Designing a minibinder against RuvA

The target is RuvA, a subunit of the bacterial complex that drives Holliday junction branch migration.

Target sequence: MIALLTGRLAHKSPDAIIIDVNGVGYRVQIPFSTYYELPEEGKTVSLSIHTHVKEDSISLFGFRTLAEKEFFQLLISVSGIGPKMARDILSNIQPEELAAAIVQGNLVRLSSIPGIGKKTAERLVLELKEKVRKMDVAPSAQEAPSSEAPAEVADDVASALVNLGYKEAVVRKVLAEMSIEPDASTEAVLRQALKVLMK

Starting binder, 75 residues: GMRERLEMYLYQLGRQYMILVEMLGKELAKAARGKPDYKEMQEIKDVMFDYFVKMQVTEINLKRLARAMRRAAQQ

Structure prediction before any mutation:
Amino acid sequence: MIALLTGRLAHKSPDAIIIDVNGVGYRVQIPFSTYYELPEEGKTVSLSIHTHVKEDSISLFGFRTLAEKEFFQLLISVSGIGPKMARDILSNIQPEELAAAIVQGNLVRLSSIPGIGKKTAERLVLELKEKVRKMDVAPSAQEAPSSEAPAEVADDVASALVNLGYKEAVVRKVLAEMSIEPDASTEAVLRQALKVLMK
Amino acid sequence: GMRERLEMYLYQLGRQYMILVEMLGKELAKAARGKPDYKEMQEIKDVMFDYFVKMQVTEINLKRLARAMRRAAQQ
């Protein structure tokens, strides 16, 4: 059972990647929202892994956070929800919002997820409500490290700040003077730059 | 397919954005309704700043999605 992979991102596509771990290439299926947070090919990536075993196949599903992996495992335990549907659900709703909708019995929100009808939404609430209530899932979105290239993150943050009305020269100077860690998330970089600019 | 997965992610981002706008609006209404003391005003400002940052990150992710969709279309 493979639970974690850390290695070089040898191939990147929206629904699957290859992680090269010392010469062994692991094909890992991912939610599309995870694809967006991954670095460029050639960079190091670390993902939480669910190993899905069938009689004639082994599939790896990868997640940025343990919370995403744990929700994936809960989702596949529900009758009528397979690994591909669970991946697609997690591409459409964050774990914190999904937890709230399940605990509250919000069938309208759950059935608004593509591929989830009223019966599936009812099963989600019925089967997962108590399990999700016992999970220690914080309702606030937590900052996650970004695996994107530092230059691309800086450019995206700069563009967002200019669109907010800050002068580009000022924005570029602030970003150039910041000590940005290579694995800093887009949110972290944006938050730090805004604190400087708003003073 | 890939196109359908990209469209689902676009849907997710749009819904996240609307939730963040609603939460920011609730904090603005709270700040406008009462006469909060200095400590309460600082707490309101901190929460509003957090939602504002998350809204900006969501907009950045929408631009990243547009780039991903263009790259996918060039296959």
């Amino acid at each position: 059972m493979i639970a974690l992979l850390t290695g070089r991102l040898a191939h990147k596509s929206p629904d699957a990647i290859i992680i090269d771990v010392n010469g062994v290439g692991y094909r890992v299926q991912i939610p599309f929202s995870t694809y967006y947070e991954l670095p460029e090919e050639g960079k190091t990536v670390s993902l939480s892994i669910h190993t899905h075993v069938k009689e004639d196949s082994i599939s790896l599903f990868g997640f940025r956070t343990l919370a995403e992996k744990e929700f994936f495992q809960l989702l596949i335990s529900v009758s009528g929800i397979g690994p591909k549907m669970a991946r697609d659900i997690l591409s459409n709703i964050q774990p914190e919002e999904l937890a709230a909708a399940i605990v509250q019995g919000n069938l309208v929100r759950l059935s608004s997820i593509p591929g989830i009808g009223k019966k599936t939404a009812e099963r989600l609430v019925l089967e997962l409500k108590e399990k999700v209530r016992k999970m220690d899932v914080a309702p606030s979105a937590q900052e996650a490290p970004s695996s994107e290239a530092p230059a691309e993150v800086a450019d995206d943050v700069a563009s967002a700040l200019v669109n907010l009305g800050y002068k580009e020269a000022v924005v570029r100077k602030v970003l150039a003077e910041m000590s940005i860690e290579p694995d800093a998330s887009t949110e972290a970089v944006l938050r730090q730059a805004l604190k400087v600019l708003m003073k | 397919g890939m196109r359908e997965r990209l469209e689902m992610y676009l849907y997710q981002l749009g819904r996240q954005y609307m939730i963040l706008v609603e939460m920011l609006g609730k904090e603005l209404a709270k700040a406008a309704r009462g006469k909060p003391d200095y400590k309460e005003m600082q707490e309101i400002k901190d929460v509003m700043f957090d939602y504002f940052v998350k809204m900006q990150v969501t907009e950045i992710n929408l631009k990243r999605l547009a780039r991903a969709m263009r790259r996918a279309a060039q296959q």

The site is largely helical. The binder's second helix lies against a hydrophobic patch that includes target Leu164, Leu190 and Leu194, bordered by the charged Asp156, Glu187 and Arg191. All structures and binding effects here are model predictions, with no experiment behind them. Substitutions always refer to the binder, and each trial is compared with the working design, the best so far.

1. What does N61M do, given that Asn61 has no steady contact with the target? Result: it is predicted to be harmless, and the working design stays. Met61 rests against target Thr186 and the pose shifts, but the added contact brings no clear advantage.

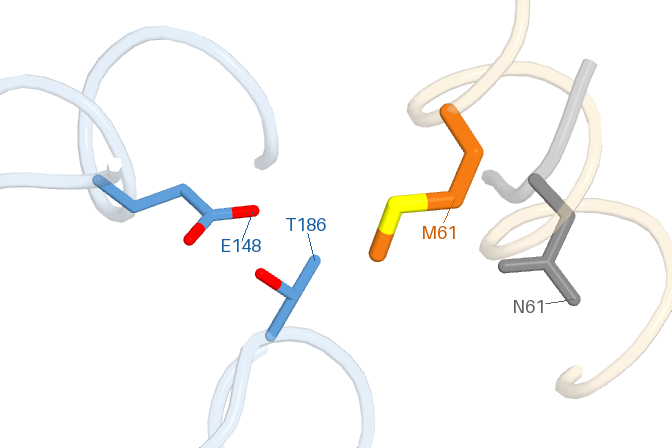
N61M near target Glu148 and Thr186, with the old side chain gray, the new one orange and target residues blue. Throughout, dashed lines are the polar contacts of just the one model drawn; some don't hold up in repeat predictions, and the text doesn't count them.

2. Binder Arg67 forms a salt bridge with target Asp156. How does R67Q fare? Result: computed binding goes down, and Arg67 stays. The model cannot place this variant with confidence. Neutral glutamine cannot form the salt bridge, which probably explains the loss.

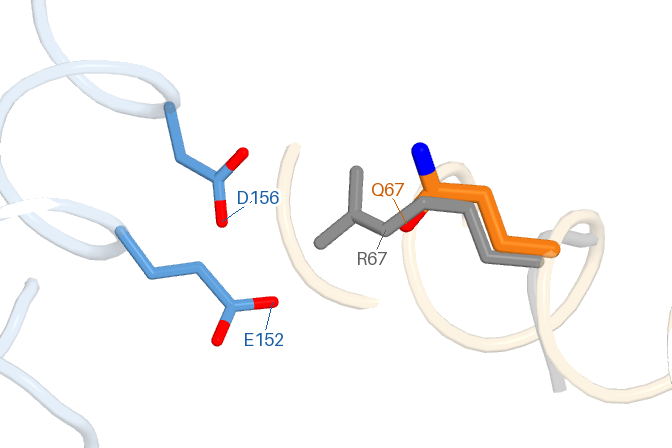
R67Q with target Glu152 and Asp156.

3. Binder Glu40 makes no lasting target contact. What happens with E40Y? Result: it is predicted to strengthen binding and enters the working design. Tyr40 lies against target Val108 and Lys118. The pose shifts, bringing binder Met8 onto target Tyr36 and binder Ile19 onto target Ser112 and Pro114. The ring plausibly suits these nonpolar side-chain surfaces better than a carboxylate.

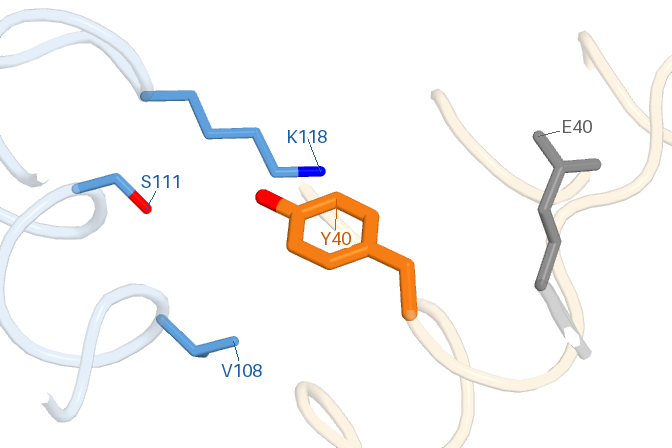
E40Y with target Val108, Ser111 and Lys118.

4. Binder Val47 touches target Val108, while binder Phe49 nestles against target Arg191, Leu194, Lys195 and Met198. What follows from V47A+F49A? Result: the pair is strongly disfavored by the calculation and is dropped. No reliable pose emerges. Lost hydrophobic packing is the likely cause, though the two effects cannot be separated.

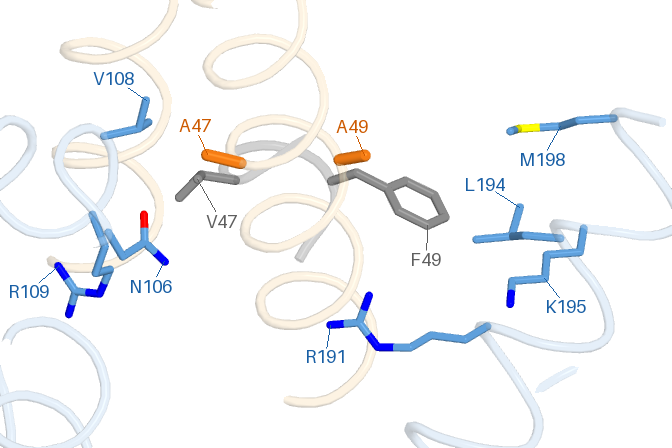
V47A+F49A with target residues including Val108, Arg191, Leu194 and Met198.

5. Binder Tyr40 leans on target Val108 and Lys118, and binder Tyr51 hydrogen-bonds to target Glu97 and Arg109. What does Y40E+Y51I do? Result: it is predicted to weaken binding, so both tyrosines remain. Neither new residue holds a contact, and in the shifted pose binder Ile19 leaves target Pro114. Undoing trial 3 could account for this without any contribution from Ile51.

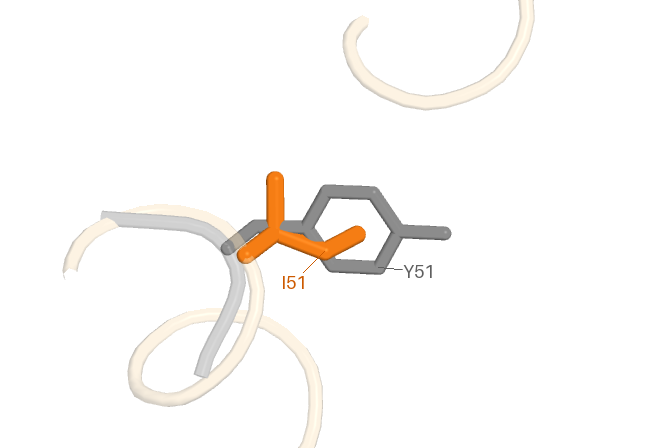
Y51I, with no target residue near enough to draw.

6. In the working design, Met2 has no steady partner on the target. Does M2A matter? Result: computed binding is about unchanged, and Met2 is kept. Ala2 makes no stable contact either, so this position seems to contribute little.

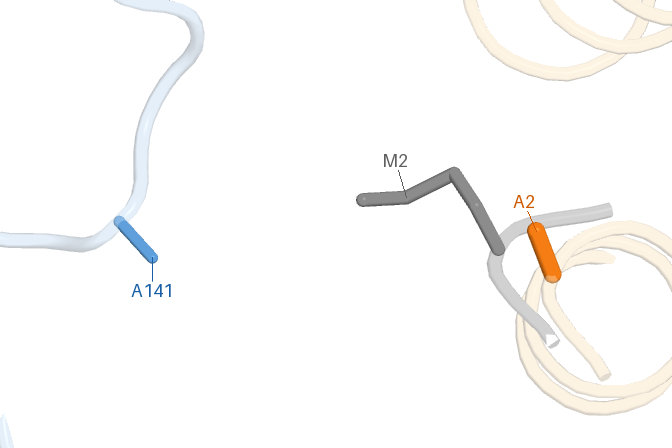
M2A with target Ala141.

7. Binder Glu43 only grazes target Val108. What is the effect of E43Q? Result: the calculation is indifferent, and the substitution is not adopted. Gln43 grazes the same valine, suggesting that the charge here matters little.

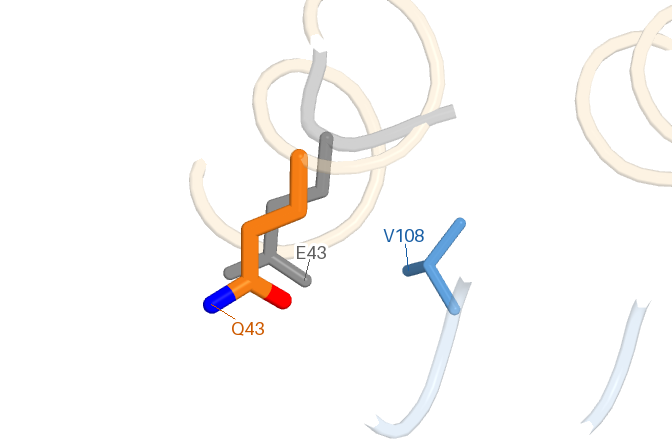
E43Q with target Val108.

8. Neither Met18 nor Ala68 of the binder engages the target steadily. How does M18E+A68R fare? Result: computed binding goes up, and both are carried forward. Arg68 forms a salt bridge with target Glu148, while Glu18 makes no lasting contact. Binder Gln16 also gains a hydrogen bond to the backbone of target Asn92. The new charge pair is an appealing explanation, but neither substitution is tested alone.

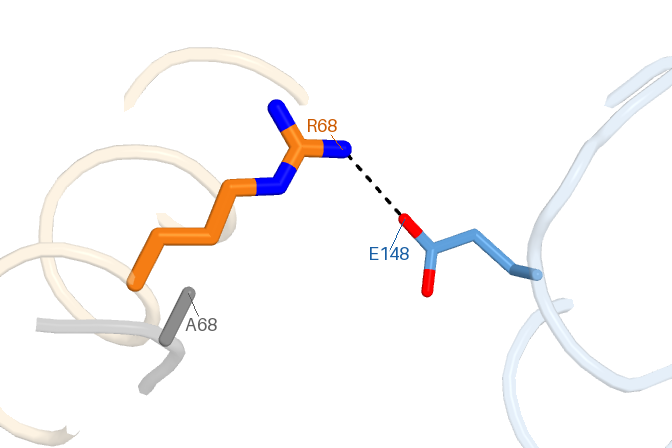
A68R with target Glu148.

9. Binder Tyr51 lies against and hydrogen-bonds to target Arg109, and binder Lys54 brushes target Glu187. What comes of Y51V+K54F? Result: the pair is predicted to be very harmful and is set aside. The model finds no dependable pose. Two nonpolar side chains may fit poorly on this charged surface, though either could be responsible.

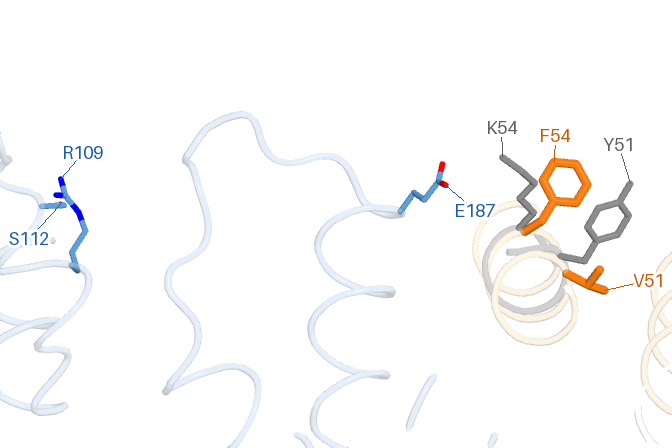
Y51V+K54F with target Arg109, Ser112 and Glu187.

10. Binder Tyr17 has no steady target contact. What does Y17F, which removes its hydroxyl, do? Result: computed binding falls sharply, and Tyr17 stays. Phe17 makes no steady contact either, yet the pose shifts, separating binder Arg5 from target Glu37 and binder Gln16 from target Asn92 and Ser112. The contacts do not explain why the hydroxyl matters.

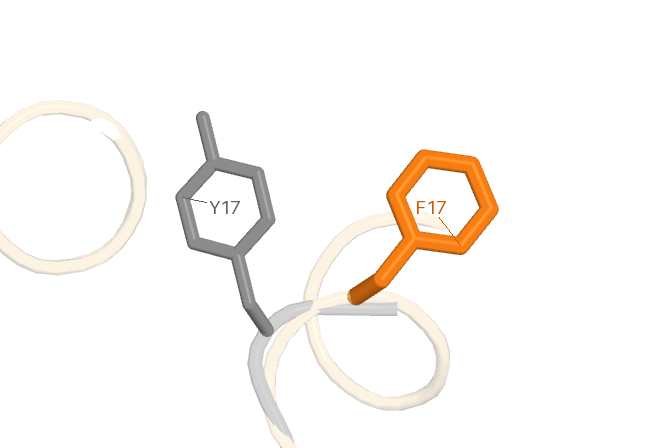
Y17F, with no target residue near enough to draw.

11. Binder Tyr9 makes only glancing contact with target Glu97. How does Y9G fare? Result: the calculation strongly disfavors it, so Tyr9 is retained. The pose becomes uncertain. So light a contact hardly explains the loss, but glycine may destabilize the first helix.

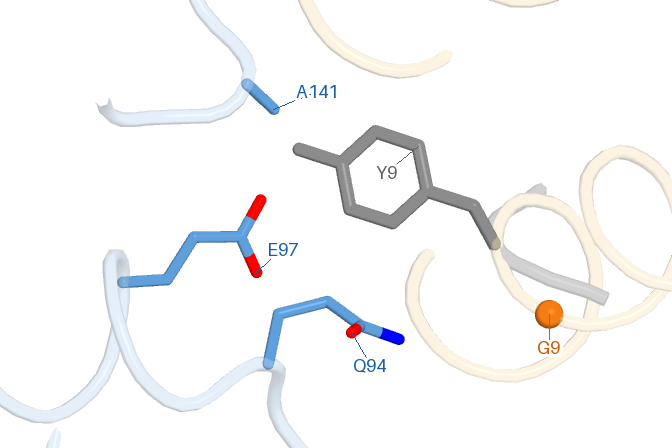
Y9G with target Gln94, Glu97 and Ala141.

12. Binder Arg15 lightly touches target Asn92 and Pro114. What happens with R15L? Result: it is predicted to weaken binding greatly and is discarded. Leu15 holds no contact, the pose moves, and binder Arg5 and Gln16 lose contacts as in trial 10. Arginine's long, polar side chain may help seat the first helix.

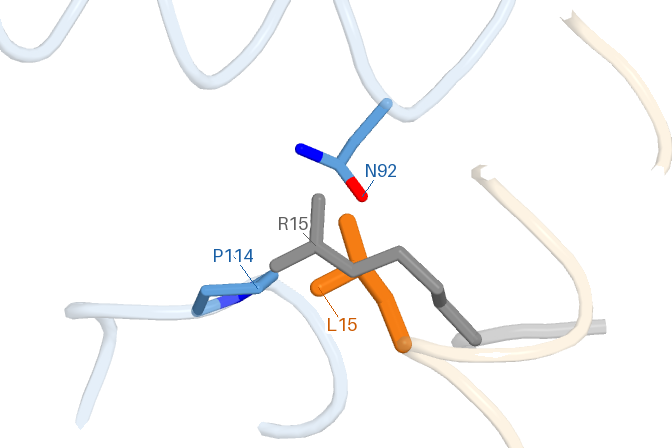
R15L with target Asn92 and Pro114.

13. Binder Tyr51 still rests on target Arg109 and hydrogen-bonds to it. What does Y51K do? Result: computed binding rises sharply, and Lys51 joins the working design. It forms a salt bridge with target Glu97, and binder Tyr9 gains contact with target Gln142. Pairing with the glutamate apparently outweighs the nearby positive charge of Arg109.

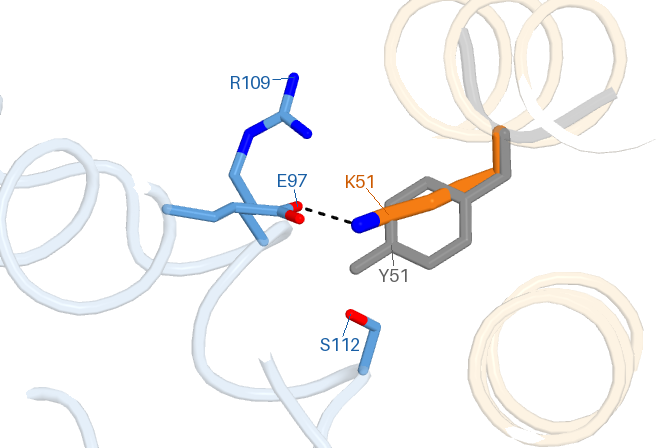
Y51K with target Glu97, Arg109 and Ser112.

14. Binder Asp50 forms salt bridges with target Arg109 and Arg191, though it lies near target Glu97 and Glu187, and binder Arg67 pairs with target Asp156. What follows from D50V+R67M? Result: the calculation heavily disfavors the pair, which is not kept. Neither new residue holds a contact. The lost salt bridges probably matter: trial 2 supports this for Arg67, but Asp50 is never changed alone.

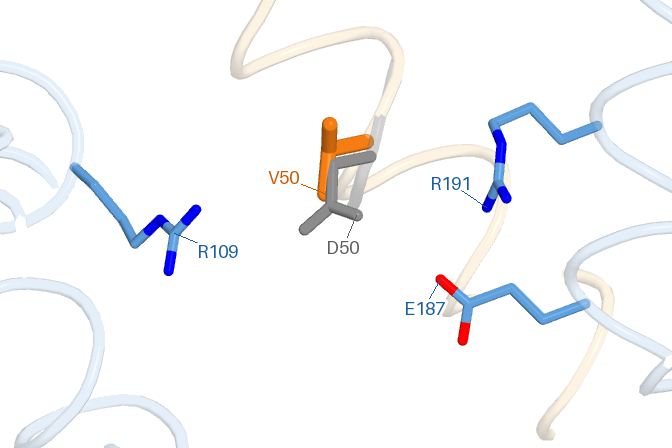
D50V with target Arg109, Glu187 and Arg191.

15. Binder Lys51 pairs with target Glu97, close to target Arg109. How does K51N fare? Result: it is predicted to be very harmful, so Lys51 stays. Asn51 has no steady contact, and the binder takes a different pose. Polarity alone seems insufficient: among the residues tried here, only lysine offers both reach and positive charge.

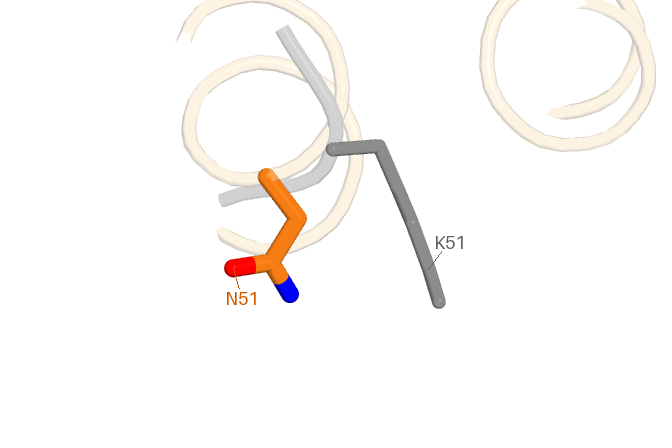
K51N, with no target residue near enough to draw.

16. Binder Arg71 has no lasting target contact. What is the effect of R71H? Result: computed binding holds about level, and the working design stands. His71 also lacks a steady partner, and the contact between binder Tyr9 and target Gln142 disappears at no evident cost.

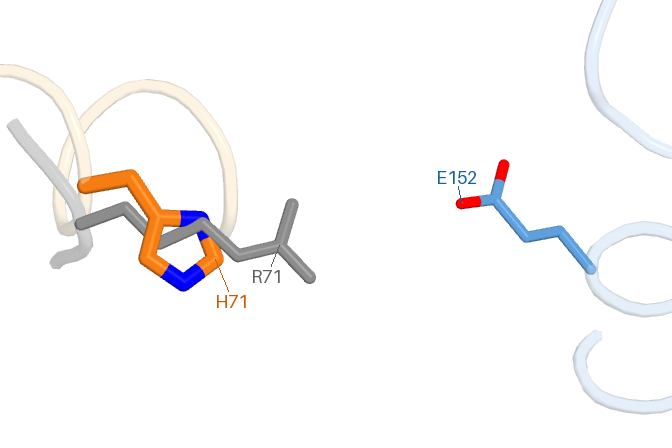
R71H with target Glu152.

The best design overall comes from trial 13 and carries M18E+E40Y+Y51K+A68R. Its modelled interface is confident, and it is predicted to bind far better than the start.

Final sequence: GMRERLEMYLYQLGRQYEILVEMLGKELAKAARGKPDYKYMQEIKDVMFDKFVKMQVTEINLKRLARRMRRAAQQ

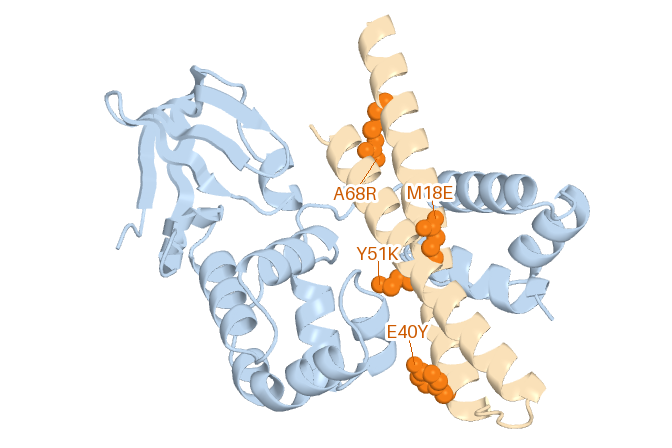
The final complex, with the target pale blue, the binder pale orange and side chains that differ from the start as orange spheres.

What does RuvA want from a binder? The predictions favor two nonpolar anchoring regions. Binder Phe49, Phe52 and Ile60 cover the surface around target Ala160, Leu164, Leu194 and Met198. Binder Tyr40, Ile44 and Val47 gather on target Val108, with binder Ile19 on nearby target Pro114. Of these binder residues, only Tyr40 has its contribution isolated.

Around the anchors, the predictions favor complementary charges. The clearest cases are binder Lys51 facing target Glu97 and binder Arg67 facing target Asp156. Paired substitutions also support, less firmly, binder Arg68 at target Glu148 and binder Asp50 between target Arg109 and Arg191.

The calculations argue against neutralizing the salt-bridging residues or shrinking Val47 and Phe49 together. They also favor keeping Tyr9, Arg15 and Tyr17 in the first helix, even though these have little or no target contact when tested. Binder positions 2, 43, 61 and 71 tolerate the substitutions tried, without predicted gain.